An antibody Fv against a Sphingomonas ferredoxin family protein

The binder covers a mixed surface on the target, a ferredoxin family protein from Sphingomonas. Short strands rich in valine, alanine and proline lie beside loops that carry aspartates, arginines and a tryptophan. All structures and binding changes here come from a computational model judging predicted interfaces, and none is measured.

Target sequence: MTDPNADQSAHRPIIDRNRCEGKAACVPACPWDALVVAPLPKVARQGLSLRGILKGYAHGWQQAVLVDPSACRGCRMCEAVCPEQAIYFLSDGGR

Starting Fv: VH: QVQLVQSGAEVKKPGASVKVSCKVSGYTSDERAIHWVRQAPGKGLEWMGGFYTYEDLPIYAQKFQGRVTMTEDTSTDTAYMELSSLRSEDTAVYYCATLGRREGPGRFLAPWGQGTLVTVSS VL: QSVVTQPPSVSAAPGQKVTISCSGSSSDFERQYVSWYQQLPGTAPKLLIYDNSNRESGIPDRFSGSKSGTSATLGITGLQTGDEADYYCGTKERGTGYVVFGGGTKLTVL

Co-folded model of the target and the binder:
Amino acid sequence: MTDPNADQSAHRPIIDRNRCEGKAACVPACPWDALVVAPLPKVARQGLSLRGILKGYAHGWQQAVLVDPSACRGCRMCEAVCPEQAIYFLSDGGR
Amino acid sequence: QVQLVQSGAEVKKPGASVKVSCKVSGYTSDERAIHWVRQAPGKGLEWMGGFYTYEDLPIYAQKFQGRVTMTEDTSTDTAYMELSSLRSEDTAVYYCATLGRREGPGRFLAPWGQGTLVTVSS
Amino acid sequence: QSVVTQPPSVSAAPGQKVTISCSGSSSDFERQYVSWYQQLPGTAPKLLIYDNSNRESGIPDRFSGSKSGTSATLGITGLQTGDEADYYCGTKERGTGYVVFGGGTKLTVL
């Protein structure tokens, strides 16, 4: 478990909507309450790959959503605990 | 100083809809969240839902799912709550409030709007 | 959705101390942060206490908050007639985004 008071100079987490199944592992791991689990709005579903759409039907379109980015302290706990490896941080060459 | 100013009182008949506005002024951010809380006469506070601006994401209390729509016009910094299929038990004061935080991990509602009385009568 | 319980009323004389309790029914309450609100008659609620025990700016130090296990407490010392109001505790659930209020406590200053 990373230090919840980690330096905030790092990049924010990015959720890969095609991999995320809304299993909510990252949400209880975030000590700063920056994430919620919510169904992906229908308009946002249009950008999913075929795999993402199939996962959406399987898990009720639930996603981890970064709703309060400024609360994030960059501890990367959410990335470490994600069972689908759906969370990453922009660092060297990331998007 | 952030301030929330709501639209004026409304009188509605059962079956109608109401749309309450909440203008956010002062220093504010696209990472805010405006929540809606109502209070029936002589009753306690009842949370209805909130809208997270950064992700354009509404979260609704289960009781209101299907009847409530929360939106925001970021060009005017105005939040909206629309409640449809009104009944007499929807008579209440409707408040908007900002979901805030300080340095700690907790969340709270402040500041609050002044409230909007919606009366539903036949 | 979780339930948060408050006594419906409390009373005390001017100059005395009163406490108002706030109890959570879910196991998640122990990890939640409690805020307290004062609602004077005919007005919107006002934040008193956040993060269990921190006073909001401009709130007198005779208002205090604490939390232990499944219970949170608002304390008011040196009661004044102007403290007569309804008091609510509130929490935000992690993950769901839901806000939950207690049923409110009416404080009468006799």

Binder residues carry H: for the heavy chain or L: for the light chain, and target residues have no prefix. Numbering is sequential along each chain. Each mutant is built on and compared with the reference, the best design so far, which is initially the starting Fv.

The first mutant is H:L57D/H:R101S. H:Leu57 in CDR-H2 rests on Ala38 and Val65, while H:Arg101 in CDR-H3 forms a salt bridge with Asp68 and lies against Ser70 and Ala71. With this pair in place, the Fv is predicted to bind far worse. No reliable pose emerges, so new contacts cannot be read. A carboxylate on a nonpolar patch and the loss of a salt bridge could each be responsible.

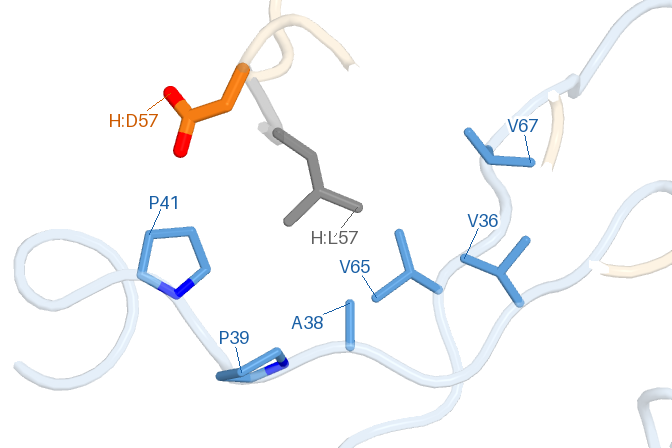
H:L57D near Ala38, Pro41 and Val65, with the old side chain in gray, the new one in orange and target residues in blue. The close-ups each come from a single predicted structure, whose polar contacts are dashed; the description keeps to bonds found in a majority of the models.

L:G97M adds a side chain in CDR-L3, where the glycine only grazes Val36. Predicted binding is essentially unaffected. The methionine also just brushes Val36. Elsewhere, L:Gly95 gains a backbone hydrogen bond to Asp33 and H:Leu57 loses Val65. The position seems to have room but little to grip, and the glycine stays.

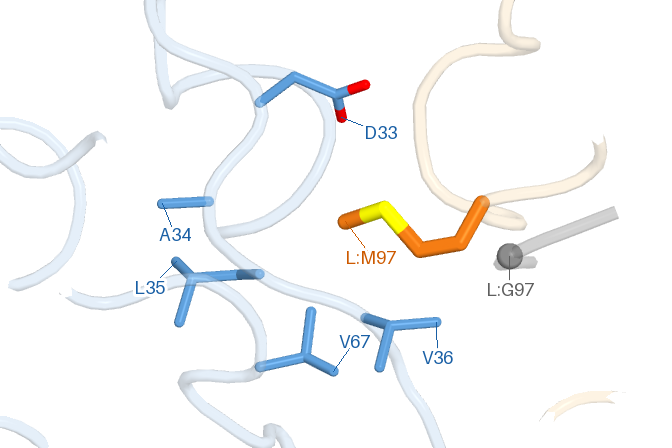
L:G97M beside Asp33, Leu35 and Val36.

H:Y54N/H:L57N changes two CDR-H2 residues, the tyrosine lying on Pro69 and the leucine on Ala38 and Val65. The pair appears strongly unfavorable to modelled binding, and the Fv finds no dependable placement. Small polar amides are probably poor substitutes for a ring and a branched hydrocarbon on these nonpolar partners.

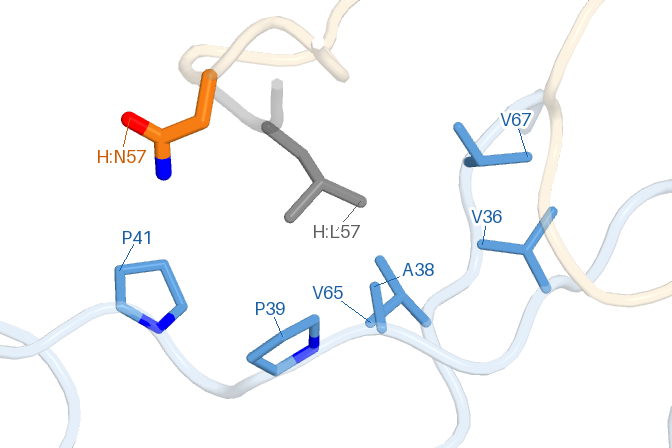
H:L57N among Ala38, Pro41, Val65 and Val67.

H:L57G/H:P105I removes the leucine side chain from Ala38 and Val65 and replaces the CDR-H3 proline that sits against Trp32. Expected affinity falls sharply, with no trustworthy pose to inspect. Glycine offers no side-chain packing, and losing proline may loosen CDR-H3, but the two effects cannot be separated.

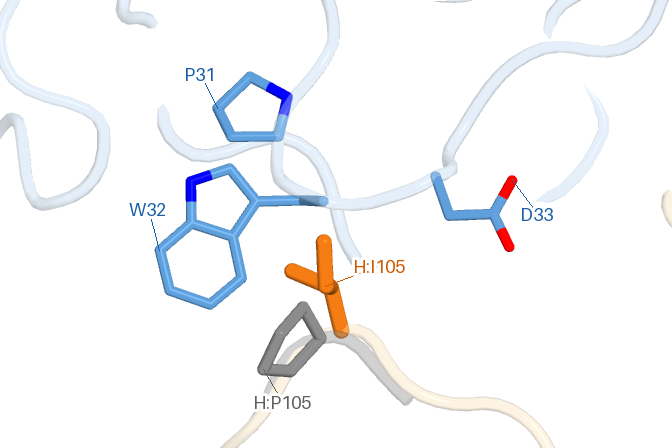
H:P105I near Pro31, Trp32 and Asp33, with the mutant laid onto the earlier design's pose.

H:Y54R/H:L57R puts arginines where tyrosine meets Pro69 and leucine meets Ala38 and Val65. The predicted interaction suffers badly, and the pose is again unresolved. Positive charges are likely unwelcome on nonpolar ground close to the target's own Arg12. The starting Fv remains the reference.

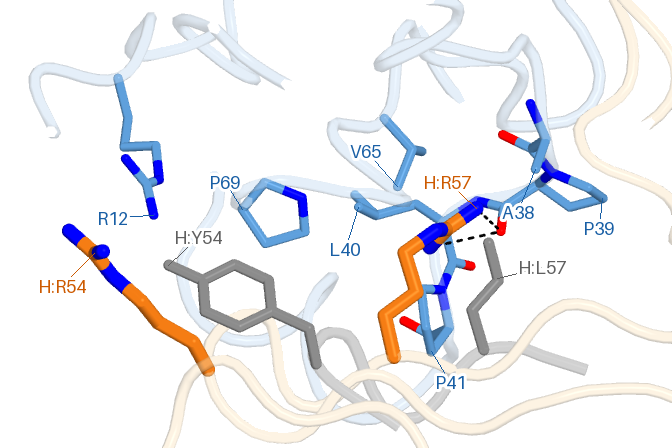
H:Y54R/H:L57R with Arg12, Ala38, Val65 and Pro69.

In H:T53S/L:G95L, the CDR-H2 threonine has no lasting target contact, and the CDR-L3 glycine makes a backbone-to-backbone hydrogen bond with Val37. With these mutations, the Fv is predicted to bind better. L:Leu95 keeps that bond and adds packing on Val27 and Val37, while H:Ser53 stays off the target. Covering the valines is the likelier explanation, though neither mutation is tested alone. This mutant becomes the reference.

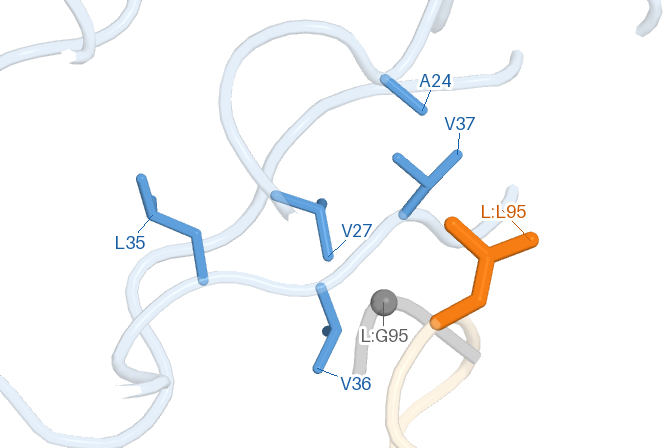
L:G95L next to Ala24, Val27 and Val37.

H:R101L/L:R94Q replaces two arginines. In the reference, H:Arg101 pairs with Asp68, hydrogen-bonds to Ser70 and leans on Ala71, and L:Arg94 in CDR-L3 forms a salt bridge with Asp33. Computed binding suffers. The leucine hardly reaches the old partners, and the glutamine holds Asp33 through a neutral hydrogen bond. These aspartates appear to prefer positive partners, so both arginines stay.

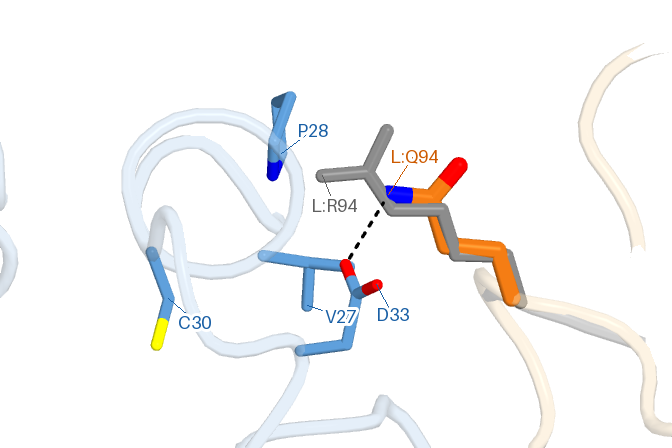
L:R94Q near Pro28, Cys30 and Asp33.

H:Y54H/L:L95K alters the tyrosine, which now spans Arg12, Leu66 and Pro69, and the leucine on Val27 and Val37. The combination looks unfavorable to predicted binding. Histidine retains only Pro69. Lysine keeps the backbone bond and the packing on Val37 but trades Val27 for Ala24. Less nonpolar coverage at either site could account for the decline, and neither mutation is kept.

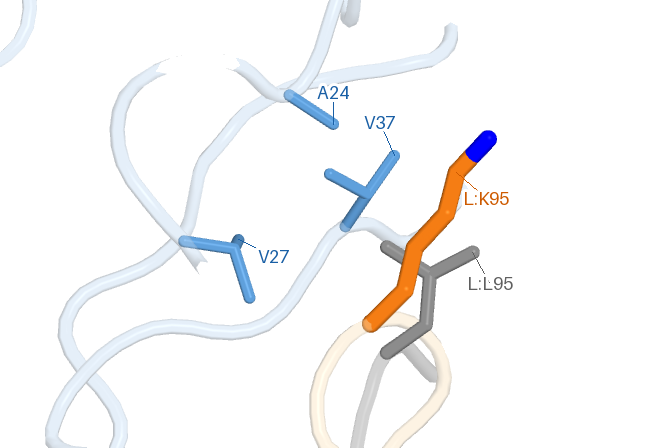
L:L95K with Ala24, Val27 and Val37.

H:G100S changes a CDR-H3 glycine that has no persistent contact with the target. As a result, predicted affinity increases. The serine makes no steady contact either, so the contacts do not explain the gain. It may restrict the backbone next to H:Arg101 and help the loop hold its shape. This mutant is the new reference.

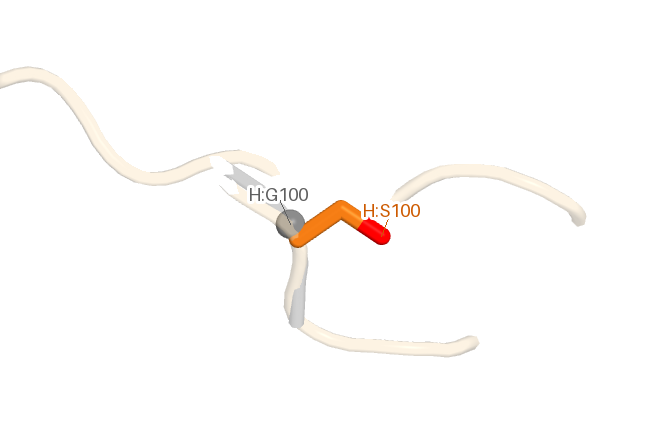
H:G100S, with no target residue close enough to be drawn.

H:E31K reverses a charge in CDR-H1, where the glutamate now forms a salt bridge with Arg12 and touches Pro69. The modelled interaction suffers. Lysine lies against both residues but brings its positive charge close to Arg12. Exchanging attraction for repulsion is the probable cost, and the reference is unchanged.

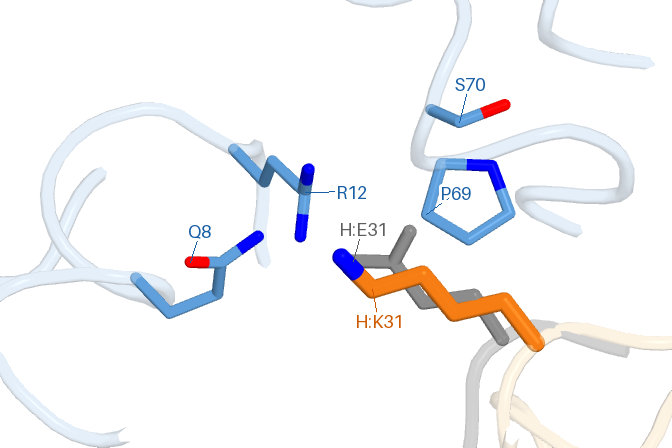
H:E31K near Gln8, Arg12, Pro69 and Ser70.

H:Y54W/H:L57Q enlarges the ring on Leu66 and Pro69 and replaces the leucine, which in this reference sits on Leu40 and Pro41. With both in place, the Fv is expected to bind worse. Tryptophan covers Arg12 as well as Leu66 and Pro69. Glutamine hydrogen-bonds to Arg17 and touches Pro41 and Val65, but leaves Leu40. The added contacts may fail to repay the lost leucine packing, or the larger ring may fit less well. The mutant is set aside.

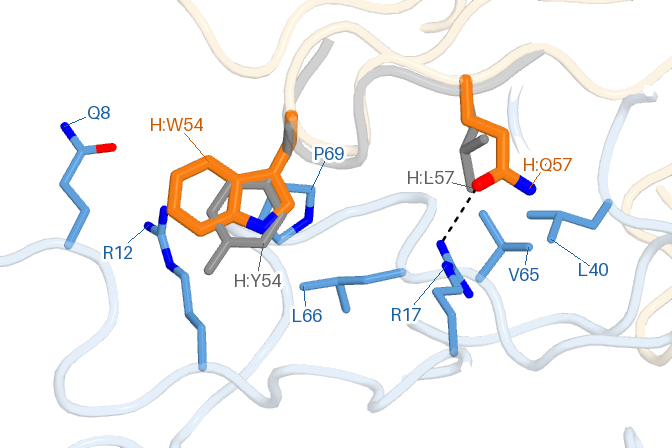
H:Y54W/H:L57Q among Arg12, Arg17, Leu40, Leu66 and Pro69.

H:I59R/H:R101Q replaces the CDR-H2 isoleucine on Ala38 and the arginine that engages Asp68, Ser70 and Ala71. Predicted binding suffers greatly, and the pose shifts. H:Arg59 stays on Ala38 and bonds to the Val37 backbone, while H:Gln101 bonds to the Trp32 backbone and has no salt bridge. H:Tyr54 and H:Glu55 both lose Leu66, and H:Glu31 ends up near the like-charged Asp68. New packing by H:Leu57 on Ala38 and H:Pro105 on Trp32 does not compensate. Losing the Asp68 pairing plausibly contributes, as may the charge at H:59, and the reference stands.

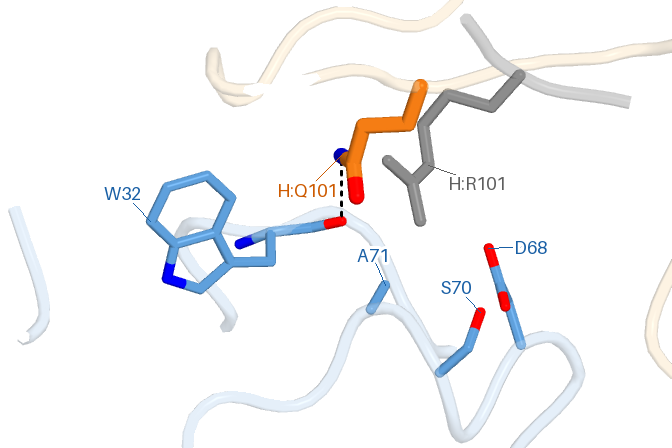
H:R101Q with Trp32, Asp68, Ser70 and Ala71.

H:E31K/L:K92E reverses two charges. H:Glu31 pairs with Arg12 and touches Pro69, and L:Lys92 in CDR-L3 only skims Val36 in this reference. Together the mutations appear favorable to predicted binding. H:Lys31 is still near Arg12, but it now hydrogen-bonds to the backbones of Ser9 and His11 and rests on Pro69 and Ser70. H:Asp30 takes over the Arg12 salt bridge, and H:Tyr54 adds packing on Arg12 and a bond to the Pro13 backbone. In exchange, H:Arg101 releases Ser70 and Ala71, and H:Arg107 loses its bond to Trp32.

Since H:E31K alone is predicted to weaken this same reference, the gain depends on L:K92E being present. L:Glu92 has no stable target contact, so how it helps is unclear. The pair leaves the Fv's net charge unchanged and may allow a slightly different seating. Both mutations enter the reference.

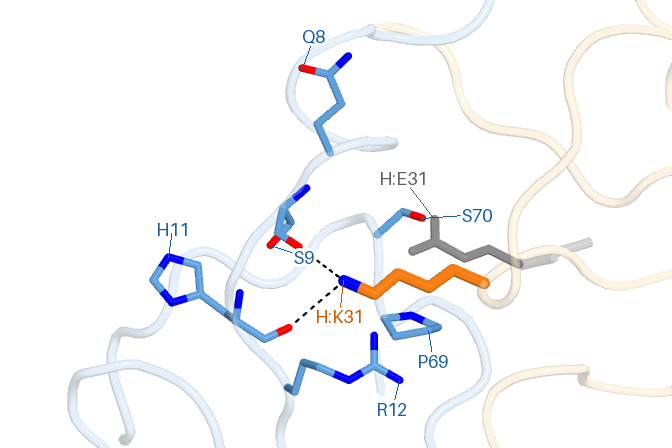
H:E31K with Ser9, His11, Arg12, Pro69 and Ser70.

H:Y54S removes a ring that now lies across Arg12, Pro13, Leu66 and Pro69 and bonds to the Pro13 backbone. Computed affinity decreases. Serine keeps Pro69 and makes backbone-mediated hydrogen bonds with Arg12 and Leu66, but the broad packing is gone, as is the salt bridge from H:Asp30 to Arg12. This single mutation suggests that the tyrosine both covers the patch and helps position Arg12. It is retained.

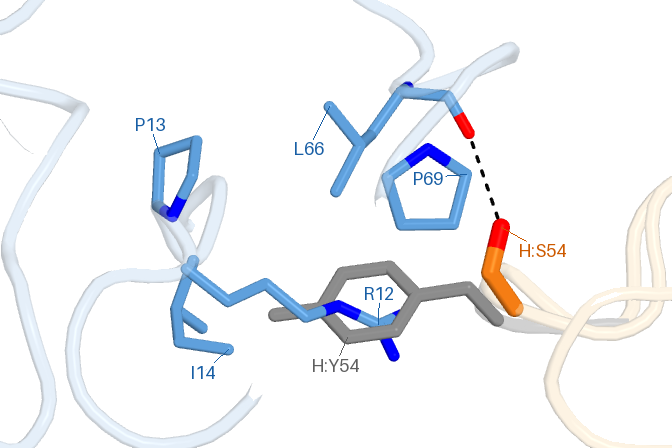
H:Y54S near Arg12, Pro13, Leu66 and Pro69.

H:D30P/H:E55A removes two carboxylates. H:Asp30 in CDR-H1 pairs with Arg12. H:Glu55 in CDR-H2 pairs with Arg17, lies along Val65 and Leu66 and bonds to the Leu66 backbone. The predicted interaction suffers severely. Proline makes no steady contact, and alanine scarcely reaches Val65 and Leu66. H:Lys31 also loses Ser9, and H:Tyr54 loses Pro13. Leaving both target arginines without their acidic partners is the likely cause, though proline may also distort CDR-H1. The mutant is dropped.

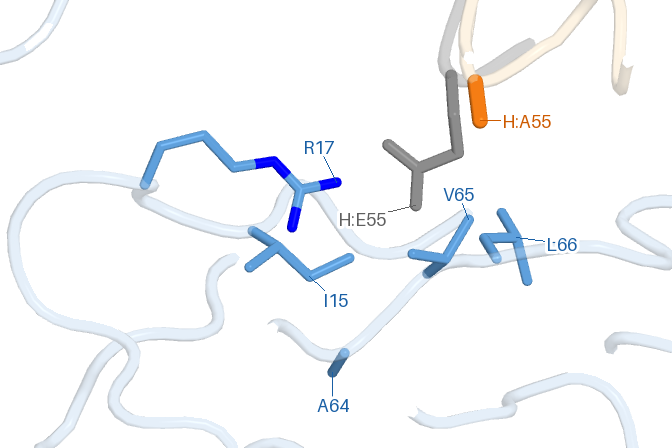
H:E55A beside Arg17, Val65 and Leu66.

H:S29K/H:I59V changes a CDR-H1 serine at the edge of Asp7 and shortens the isoleucine, now on Ala38 and Val65. With these mutations, the Fv is predicted to bind worse. Lysine forms no lasting contact despite the nearby aspartate, and valine keeps Ala38 but loses Val65. H:Arg101 regains Ser70 and Ala71, but the links from H:Asp30 to Arg12, H:Lys31 to Ser9 and H:Tyr54 to the Pro13 backbone disappear. A disturbed CDR-H1 or the shorter reach at H:59 could be responsible, and neither mutation is adopted.

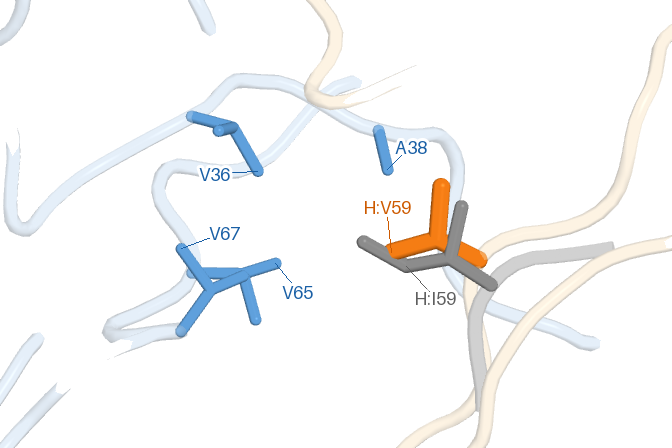
H:I59V near Val36, Ala38, Val65 and Val67.

The best design overall carries H:E31K/H:T53S/H:G100S/L:K92E/L:G95L. It has a confidently modelled interface and is predicted to bind far better than the starting Fv.

Final Fv: VH: QVQLVQSGAEVKKPGASVKVSCKVSGYTSDKRAIHWVRQAPGKGLEWMGGFYSYEDLPIYAQKFQGRVTMTEDTSTDTAYMELSSLRSEDTAVYYCATLSRREGPGRFLAPWGQGTLVTVSS VL: QSVVTQPPSVSAAPGQKVTISCSGSSSDFERQYVSWYQQLPGTAPKLLIYDNSNRESGIPDRFSGSKSGTSATLGITGLQTGDEADYYCGTEERLTGYVVFGGGTKLTVL

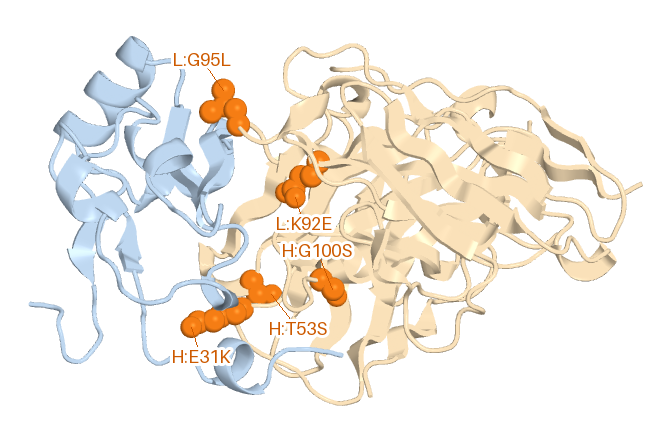
The whole final complex, with the target in pale blue, the binder in pale orange and side chains that differ from the start as orange spheres.

The predictions favor a binder that meets this target's charges with opposite ones. Arginines at H:101 and H:107 face Asp68, and one at L:94 faces Asp33. Carboxylates at H:30 and H:55 face Arg12 and Arg17.

On the nonpolar patches, they favor tyrosine at H:54 across Arg12, Pro13, Leu66 and Pro69, leucine at H:57 on Leu40 and Pro41, and isoleucine at H:59 on Ala38 and Val65. Leucine at L:95 covers Val27 and Val37 while keeping its backbone bond. Away from direct contact, serine is preferred to glycine at H:100, and lysine at H:31 is favored only in company with glutamate at L:92.

The predictions argue against shrinking H:Tyr54, putting polar, charged or glycine residues at H:57, and neutralizing the side chains that pair with the target's charges. Most of that evidence comes from double mutants, so it supports the overall pattern more firmly than any one substitution.